# Side-chain swaps in a nanobody against a Bacteroidota ribosomal subunit interface protein

A lysine flanked by leucine, phenylalanine and arginine marks a helical face of the target, a ribosomal subunit interface protein from Bacteroidota. The binder directed at this face is a 121-residue nanobody. All structures and binding outcomes are computational predictions, and none has been measured.

Target sequence: MEIGIHAVGFSMAGNLRDFVEAKVSKLVRFDDDIESADVYLKLGNDQEERKVAEVKLQLRGDVLFAEKPGASFEEATDEAVEAVRRQLMKRKGKQRD

Starting binder: QVQLVESGGGLVQAGGSLRLSCAASGFTFDDGVMAWYRQAPGKEREWVAAIILAIDRTRYADSVKGRFTISRDNAKNTVYLQMNSLKPEDTAVYYCNVLDVGGWVGSKHYWGQGTQVTVSA

Folding the sequences together gives this model.
Amino acid sequence: MEIGIHAVGFSMAGNLRDFVEAKVSKLVRFDDDIESADVYLKLGNDQEERKVAEVKLQLRGDVLFAEKPGASFEEATDEAVEAVRRQLMKRKGKQRD
Amino acid sequence: QVQLVESGGGLVQAGGSLRLSCAASGFTFDDGVMAWYRQAPGKEREWVAAIILAIDRTRYADSVKGRFTISRDNAKNTVYLQMNSLKPEDTAVYYCNVLDVGGWVGSKHYWGQGTQVTVSA
């Protein structure tokens, strides 16, 4: 199980990497079907200065993806992780049906 | 309520060693981050080391790699920072930090009161 965290166009602080990894690792503990996770942190437009987090989960035979903006990378990560978590729950519901 | 109590600081000569402890209460070591930060007078608080609890992964600032080791004892709800080959620039107040990620959205940092480490030349 691999977690990749990537800063696009900036140097990532250690505590930010810790935060992102901690959030993503909750998902991995929650669902054994997850084979890998990648997070991309990107800077948005200068006027809005939004931060963007993109989360991609690789499962057996499926890929789940979300990209969310936020005032901080932490906020954006929370939003993206929540979005893929909802996709995981929906996928589990289909499997029961 | 999360509470953190640091101990183990003191005065030590350059090249010496100290072991810091951080006892946590009101927090279980299931997920989240246990970390050490430090702050020298007139400087910003600096991240030093962390354990990502869910996957037991340790990370270190470049300035301390190879000299410091973070570890934990889940039975005692305690995190340690073993500091070897200490240098005068390691002089700072060392703070234990918990990042509680218990909910899926949101998180909270909890801080200890700090323990002084002084490294003499």

Numbering is sequential along each chain and follows no antibody scheme. The lysine is the target's Lys26, which the binder's CDR1 and CDR3 loops both reach. Every swap is in the binder, and each variant is compared with the template, the best design so far.

## 1. A54R + V101Q

Binder Ala54 (CDR2) grazes target Ser25 and Arg29. Val101 (CDR3) rests on Ala22 and Lys23, with a backbone hydrogen bond to Lys26.

Against the starting design, the pair computes as positive for binding and becomes the template. Gln101 keeps valine's contacts and adds hydrogen bonds to the backbone of target Phe19 and Lys23. Arg54 lies against Ser25, though near the like-charged Arg29, and binder Asp30 loses its backbone bond to Arg29. The added contacts probably outweigh these costs.

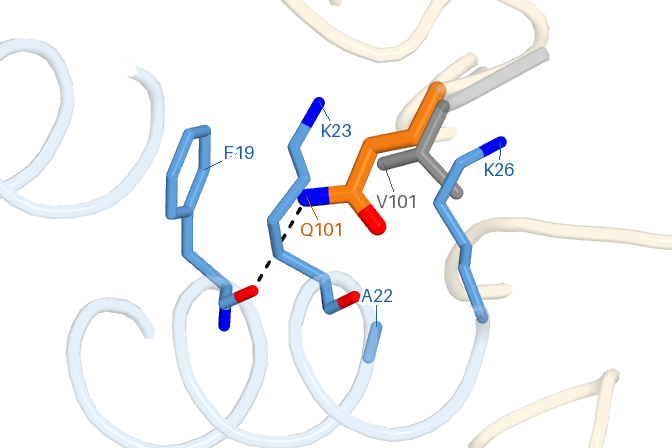
V101Q beside target Phe19, Ala22, Lys23 and Lys26, with the old side chain gray, the new one orange and target residues blue. Dashes in these pictures mark polar contacts in a single prediction; a bond that most other predictions lack is treated as absent in the text.

## 2. D31E + I52W + G103P + G106A

Binder Asp31 (CDR1) forms salt bridges with target Lys26 and Arg29, and Ile52 (CDR2) covers Glu21 and Ala22. The CDR3 glycines both make backbone bonds to Lys23, and Gly106 also to Asp78.

The set is predicted to be highly detrimental to binding. No reliable complex emerges. Tryptophan may crowd the helix, or proline and alanine may distort CDR3.

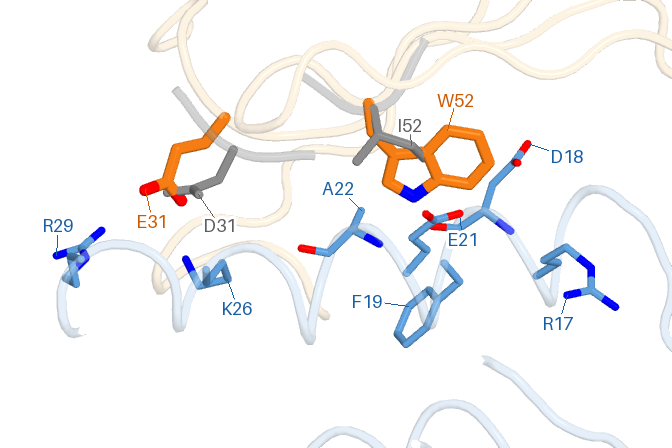
I52W and D31E laid onto the template's pose, near target Glu21, Ala22, Lys26 and Arg29.

## 3. Q101N + W104F

Binder Gln101 bonds to the target helix backbone. Trp104 (CDR3) sits among target Lys26, Leu27, Phe30, Val81 and Arg85.

These swaps sharply reduce predicted binding. Phe104 keeps the same neighbors with a smaller ring, while Asn101 loses the bonds to Phe19 and Lys23 and the contact with Ala22. Shorter reach, less buried surface or both may be responsible.

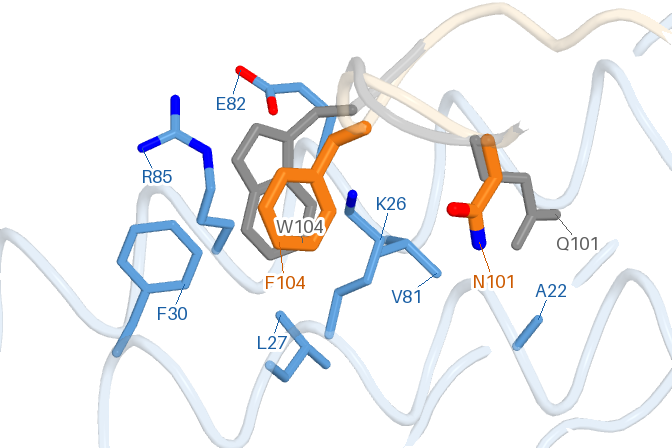
W104F and Q101N among target Ala22, Lys26, Leu27, Phe30, Val81 and Arg85.

## 4. R59Y + V105N

Binder Arg59 (CDR2) pairs with target Asp18, bonds to the Gly14 backbone and lies against the like-charged Arg17. Val105 (CDR3) touches Asp78 and Glu82.

The variant is expected to grip the target far less firmly. Its placement is uncertain, so contacts cannot explain the drop.

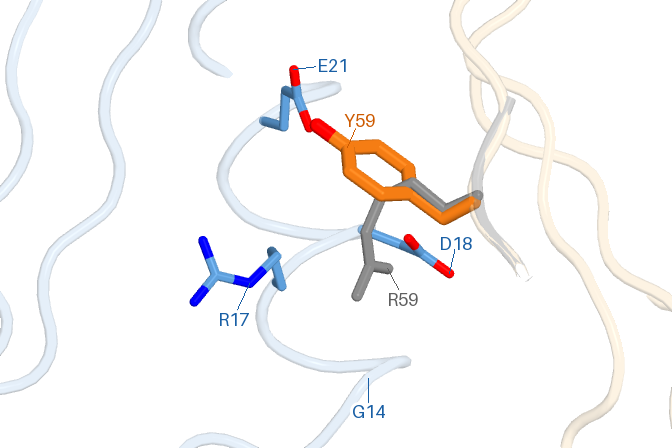
R59Y laid onto the template's pose, near target Gly14, Arg17, Asp18 and Glu21.

## 5. I55V + Q101Y

Binder Ile55 (CDR2) leans on target Glu21 and Ser25, while Gln101 lies along Phe19, Ala22 and Lys23.

The computed result is strongly negative for binding, with no dependable pose. Tyrosine may be too bulky for glutamine's place, although the shorter valine could also contribute.

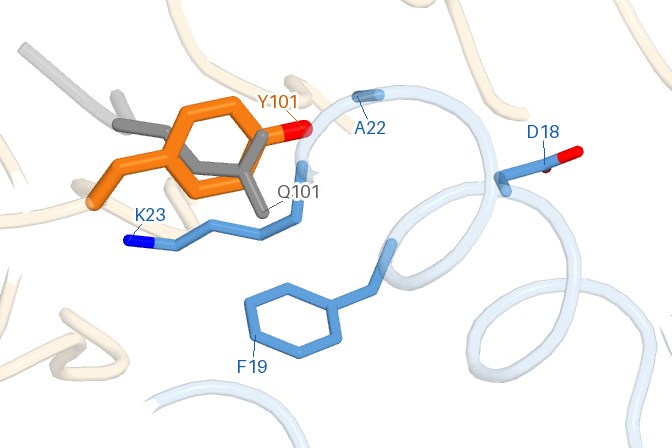
Q101Y with target Asp18, Phe19, Ala22 and Lys23.

## 6. D31E + G103Y

Binder Asp31 bridges target Lys26 and Arg29, and Gly103 contacts Lys23 through a backbone bond.

The pair is predicted to be roughly neutral for binding, and the template stays. Glu31 keeps the Arg29 salt bridge but only rests against Lys26, and binder Ser107 leaves Phe19. Tyr103 preserves the backbone bond and adds nothing, suggesting that its ring points away from the target.

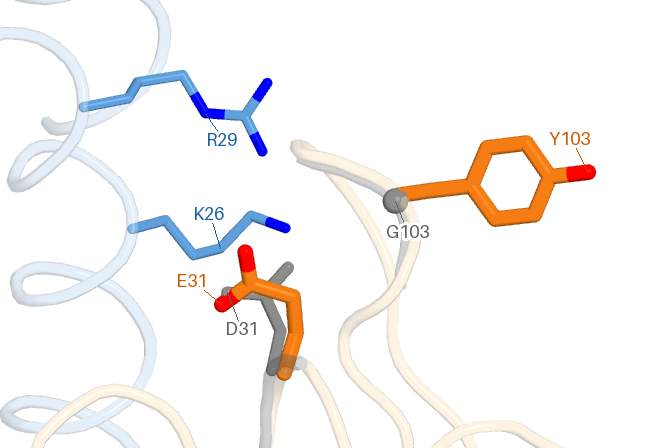
D31E and G103Y with target Lys26 and Arg29.

## 7. R54L + Q101E

Binder Arg54 touches target Ser25 near Arg29, and Gln101 bonds to the backbone of Phe19 and Lys23.

Modelled binding falls steeply. Leu54 removes the charge repulsion and meets Lys26 and Arg29, but Glu101 loses the Phe19 bond and its backbone bond shifts from Lys26 to Lys23. A plausible cause is that glutamate's carboxylate cannot donate hydrogen bonds to backbone carbonyls as an amide can.

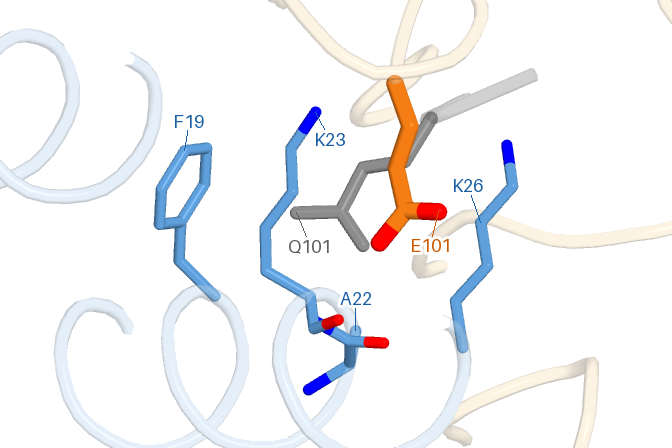
Q101E with target Phe19, Ala22, Lys23 and Lys26.

## 8. R59H + V105R

Binder Arg59 lies between a favorable charge, target Asp18, and an unfavorable one, Arg17. Val105 presents a nonpolar side chain to the acidic Asp78 and Glu82.

The variant is predicted to grip more firmly and becomes the template. His59 gives up the Asp18 and Gly14 bonds but touches Arg17 without the repulsion and hydrogen-bonds to Glu21. Arg105 forms a salt bridge with Glu79, while binder Ser107 slips off Phe19. Better charge matching at either position may explain the gain.

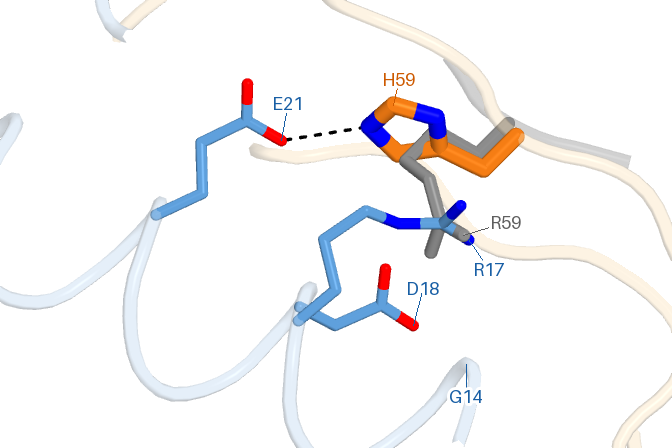
R59H with target Gly14, Arg17, Asp18 and Glu21.

## 9. V33A + L99M + G102S + G103N

Binder Val33 (CDR1) touches target Asp18, and Leu99 (CDR3) touches Phe19. Gly102 skims Lys26, and Gly103 makes a backbone bond to Lys23.

The combination computes as positive for binding and is carried forward. Ala33 has no lasting contact, Met99 stays on Phe19, and Ser102 and Asn103 both make backbone bonds to Lys26. Elsewhere, binder Arg105 gains target Glu82, Ile55 reaches Ile3 and Ser107 returns to Phe19, while Asp31 loses its Lys26 salt bridge. CDR3 may seat better, but no swap can be credited alone.

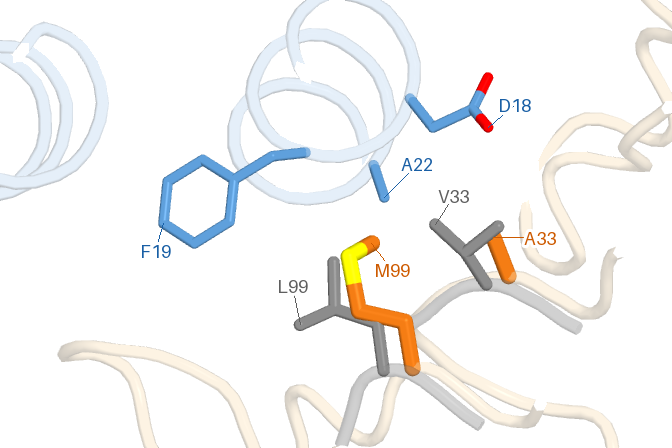
L99M and V33A with target Asp18, Phe19 and Ala22.

## 10. D31W + I52D

Binder Asp31 touches target Lys26 and pairs with Arg29. Ile52 spans Asp18, Glu21 and Ala22.

The pair is predicted to be severely detrimental to binding, and no trustworthy pose results. Likely liabilities are an acid placed beside target acids and the removal of Arg29's partner.

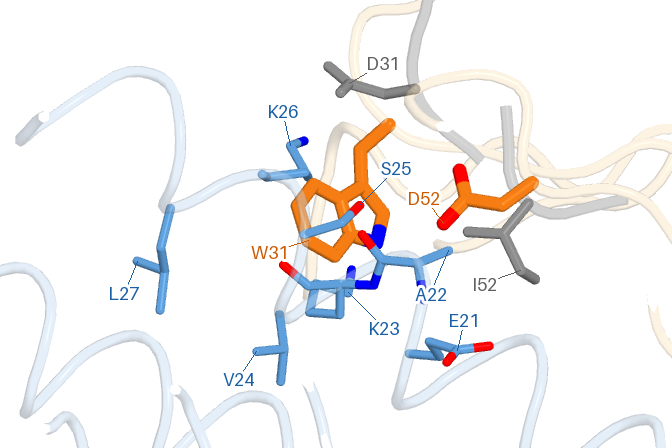
I52D and D31W laid onto the template's pose, along target Glu21 to Leu27.

## 11. D31Q + I52N

Amides replace the binder's Asp31, partner of target Arg29, and Ile52, which covers Ala22 and its acidic neighbors.

Predicted binding drops greatly. Gln31 finds no stable partner, Asn52 only brushes target Asn15, and binder Ile55 and Trp104 lose Ile3 and Phe30, respectively. Asparagine is uncharged, so lost nonpolar packing may matter at position 52 even without repulsion.

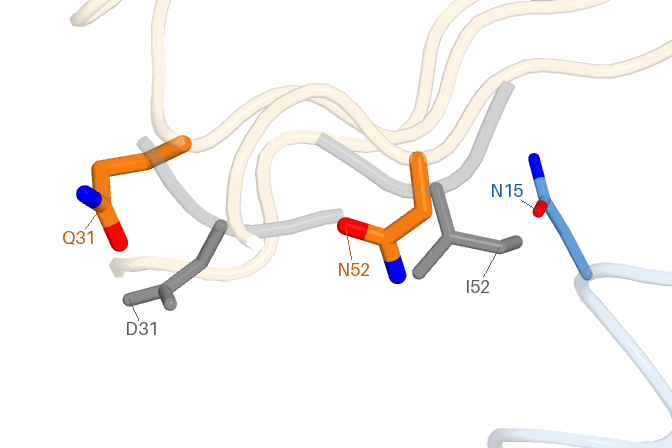
I52N and D31Q near target Asn15, with the template laid onto the variant's pose.

## 12. D31Y + R54D + Q101L + W104D

Binder Asp31 and Arg54 lie near target Arg29, Gln101 bonds to the helix backbone, and Trp104 occupies the patch around Leu27, Phe30 and Val81.

The variant is expected to grip less firmly. Asp54 bonds to Ser25 and pairs with Arg29, Asp104 pairs with Lys26, and Tyr31 covers Lys26, Arg29 and Phe30. However, tryptophan's packing disappears, Leu101 lacks glutamine's side-chain bonds, and binder Arg105 loses Glu82. The new contacts seem to compensate only partly.

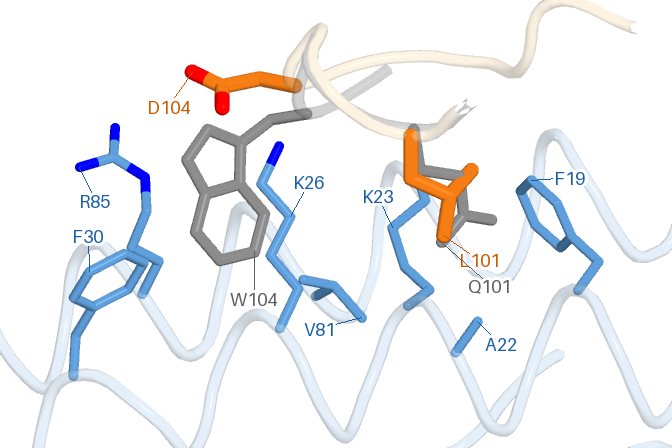
W104D and Q101L among target Phe19, Ala22, Lys23, Lys26, Phe30, Val81 and Arg85.

## 13. Q101H + W104V

Binder Gln101 and Trp104 hold CDR3 against the target surface from Phe19 to Phe30.

The computed outcome is heavily negative for binding. The binder shifts to another pose, where His101 meets target Ala66 and Val104 just reaches Arg86. Changing both residues appears to release the loop from its site.

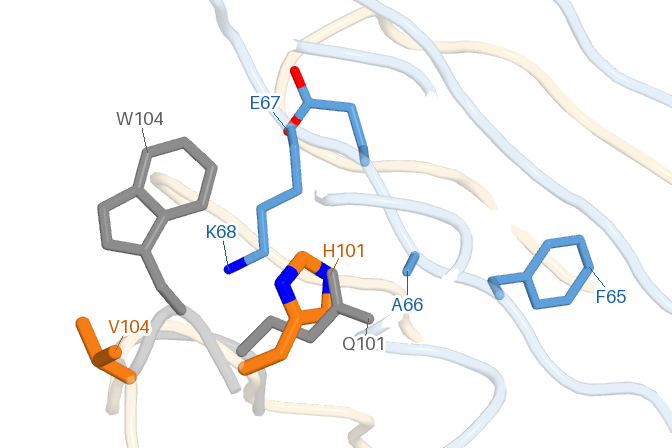
Q101H and W104V near target Phe65 to Lys68, with the template laid onto the variant's pose.

## 14. D31Y + I52V + R57L + Q101L

Binder Asp31 pairs with target Arg29, and Ile52 covers Asp18, Glu21 and Ala22. Arg57 (CDR2) pairs with Glu21 and bonds to the Ile3 backbone, while Gln101 bonds to Phe19 and Lys23.

The set is predicted to be very detrimental to binding. Tyr31, Leu57 and Leu101 still touch the target, but the salt bridges and side-chain hydrogen bonds at these positions vanish. Val52 and binder Trp47 both lose packing against Asp18. Nonpolar contact seems a poor substitute for these polar links.

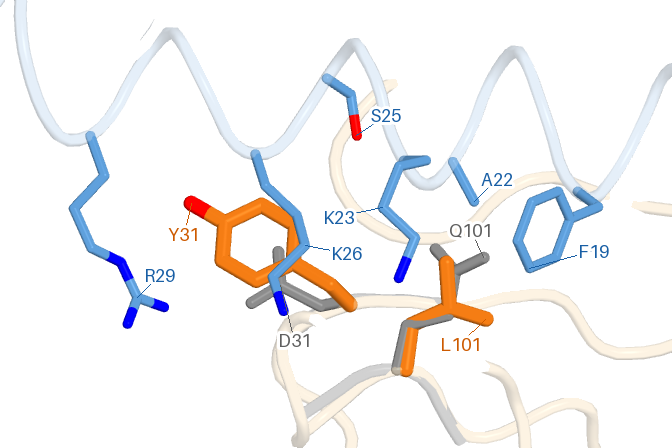
Q101L and D31Y with target Phe19, Ala22, Lys23, Ser25, Lys26 and Arg29.

## 15. I55K + N103D

Binder Ile55 rests on target Ile3 and Glu21, and Asn103 makes a backbone bond to Lys26.

These swaps greatly reduce predicted binding and leave the pose unresolved. Both new charges have opposite charges nearby, so simple charge matching does not explain the result. Lysine may suit the nonpolar Ile3 poorly.

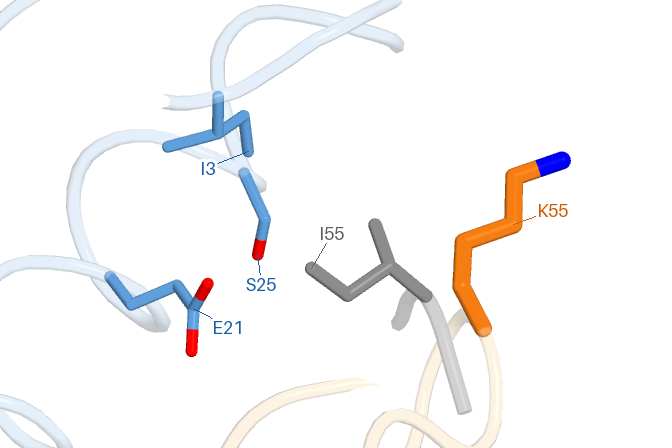
I55K laid onto the template's pose, near target Ile3, Glu21 and Ser25.

## 16. D31T + G32N + G106A + S107T

In CDR1, binder Asp31 pairs with target Arg29 and Gly32 grazes Ala22. In CDR3, Gly106 makes backbone bonds to Lys23 and Asp78, and Ser107 touches Phe19.

The variant is modelled to grip much less firmly. The pose changes, and among the new residues only Thr107 holds a steady contact, bonding to target Gln87. The glycine positions may lack room for side chains, though neither is tested alone.

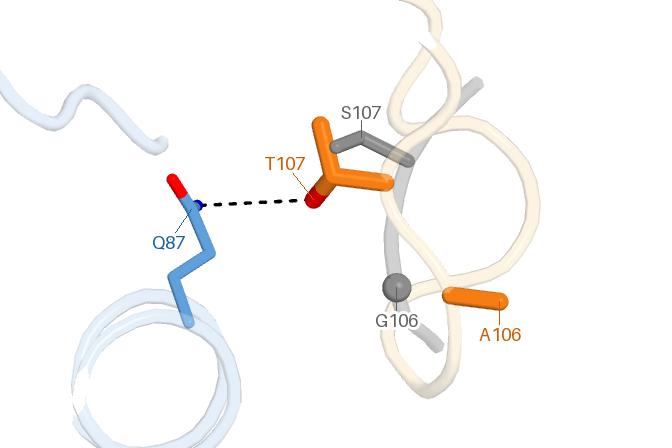
S107T and G106A with target Gln87, and the template laid onto the variant's pose.

## Final design and target preferences

Variant 9 is the best overall, with a confidently modelled interface and far better predicted binding than the start. It carries V33A + A54R + R59H + L99M + V101Q + G102S + G103N + V105R.

Final sequence: QVQLVESGGGLVQAGGSLRLSCAASGFTFDDGAMAWYRQAPGKEREWVAAIILRIDRTHYADSVKGRFTISRDNAKNTVYLQMNSLKPEDTAVYYCNVMDQSNWRGSKHYWGQGTQVTVSA

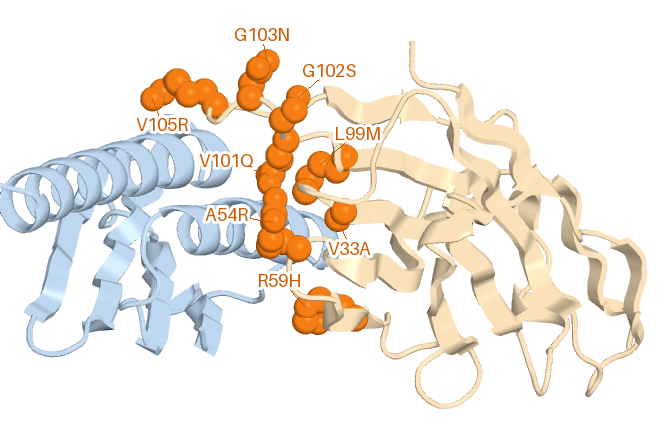
The final complex, with the target pale blue, the binder pale orange and side chains that differ from the start as orange spheres.

Every variant combines swaps, so preferences at single positions are inferences. In the binder's CDR3, the predictions favor glutamine at 101 for the target's helix backbone, tryptophan at 104 for the Leu27, Phe30 and Val81 patch, and arginine at 105 for Glu79 and Glu82. Backbone bonds from Ser102, Asn103 and Gly106 complete the hold on Lys26, Lys23 and Asp78.

Outside CDR3, they favor an acid at binder position 31 for target Arg29, isoleucines at 52 and 55 for Ala22 and Ile3, and Arg57 and His59 for Glu21. Framework Trp47, never swapped, covers Gly14, Asn15 and Asp18.

The predictions argue against replacing binder Gln101, Ile52 or Gly106, shrinking Trp104, and trading established polar links for nonpolar bulk, even where new contacts appear in return.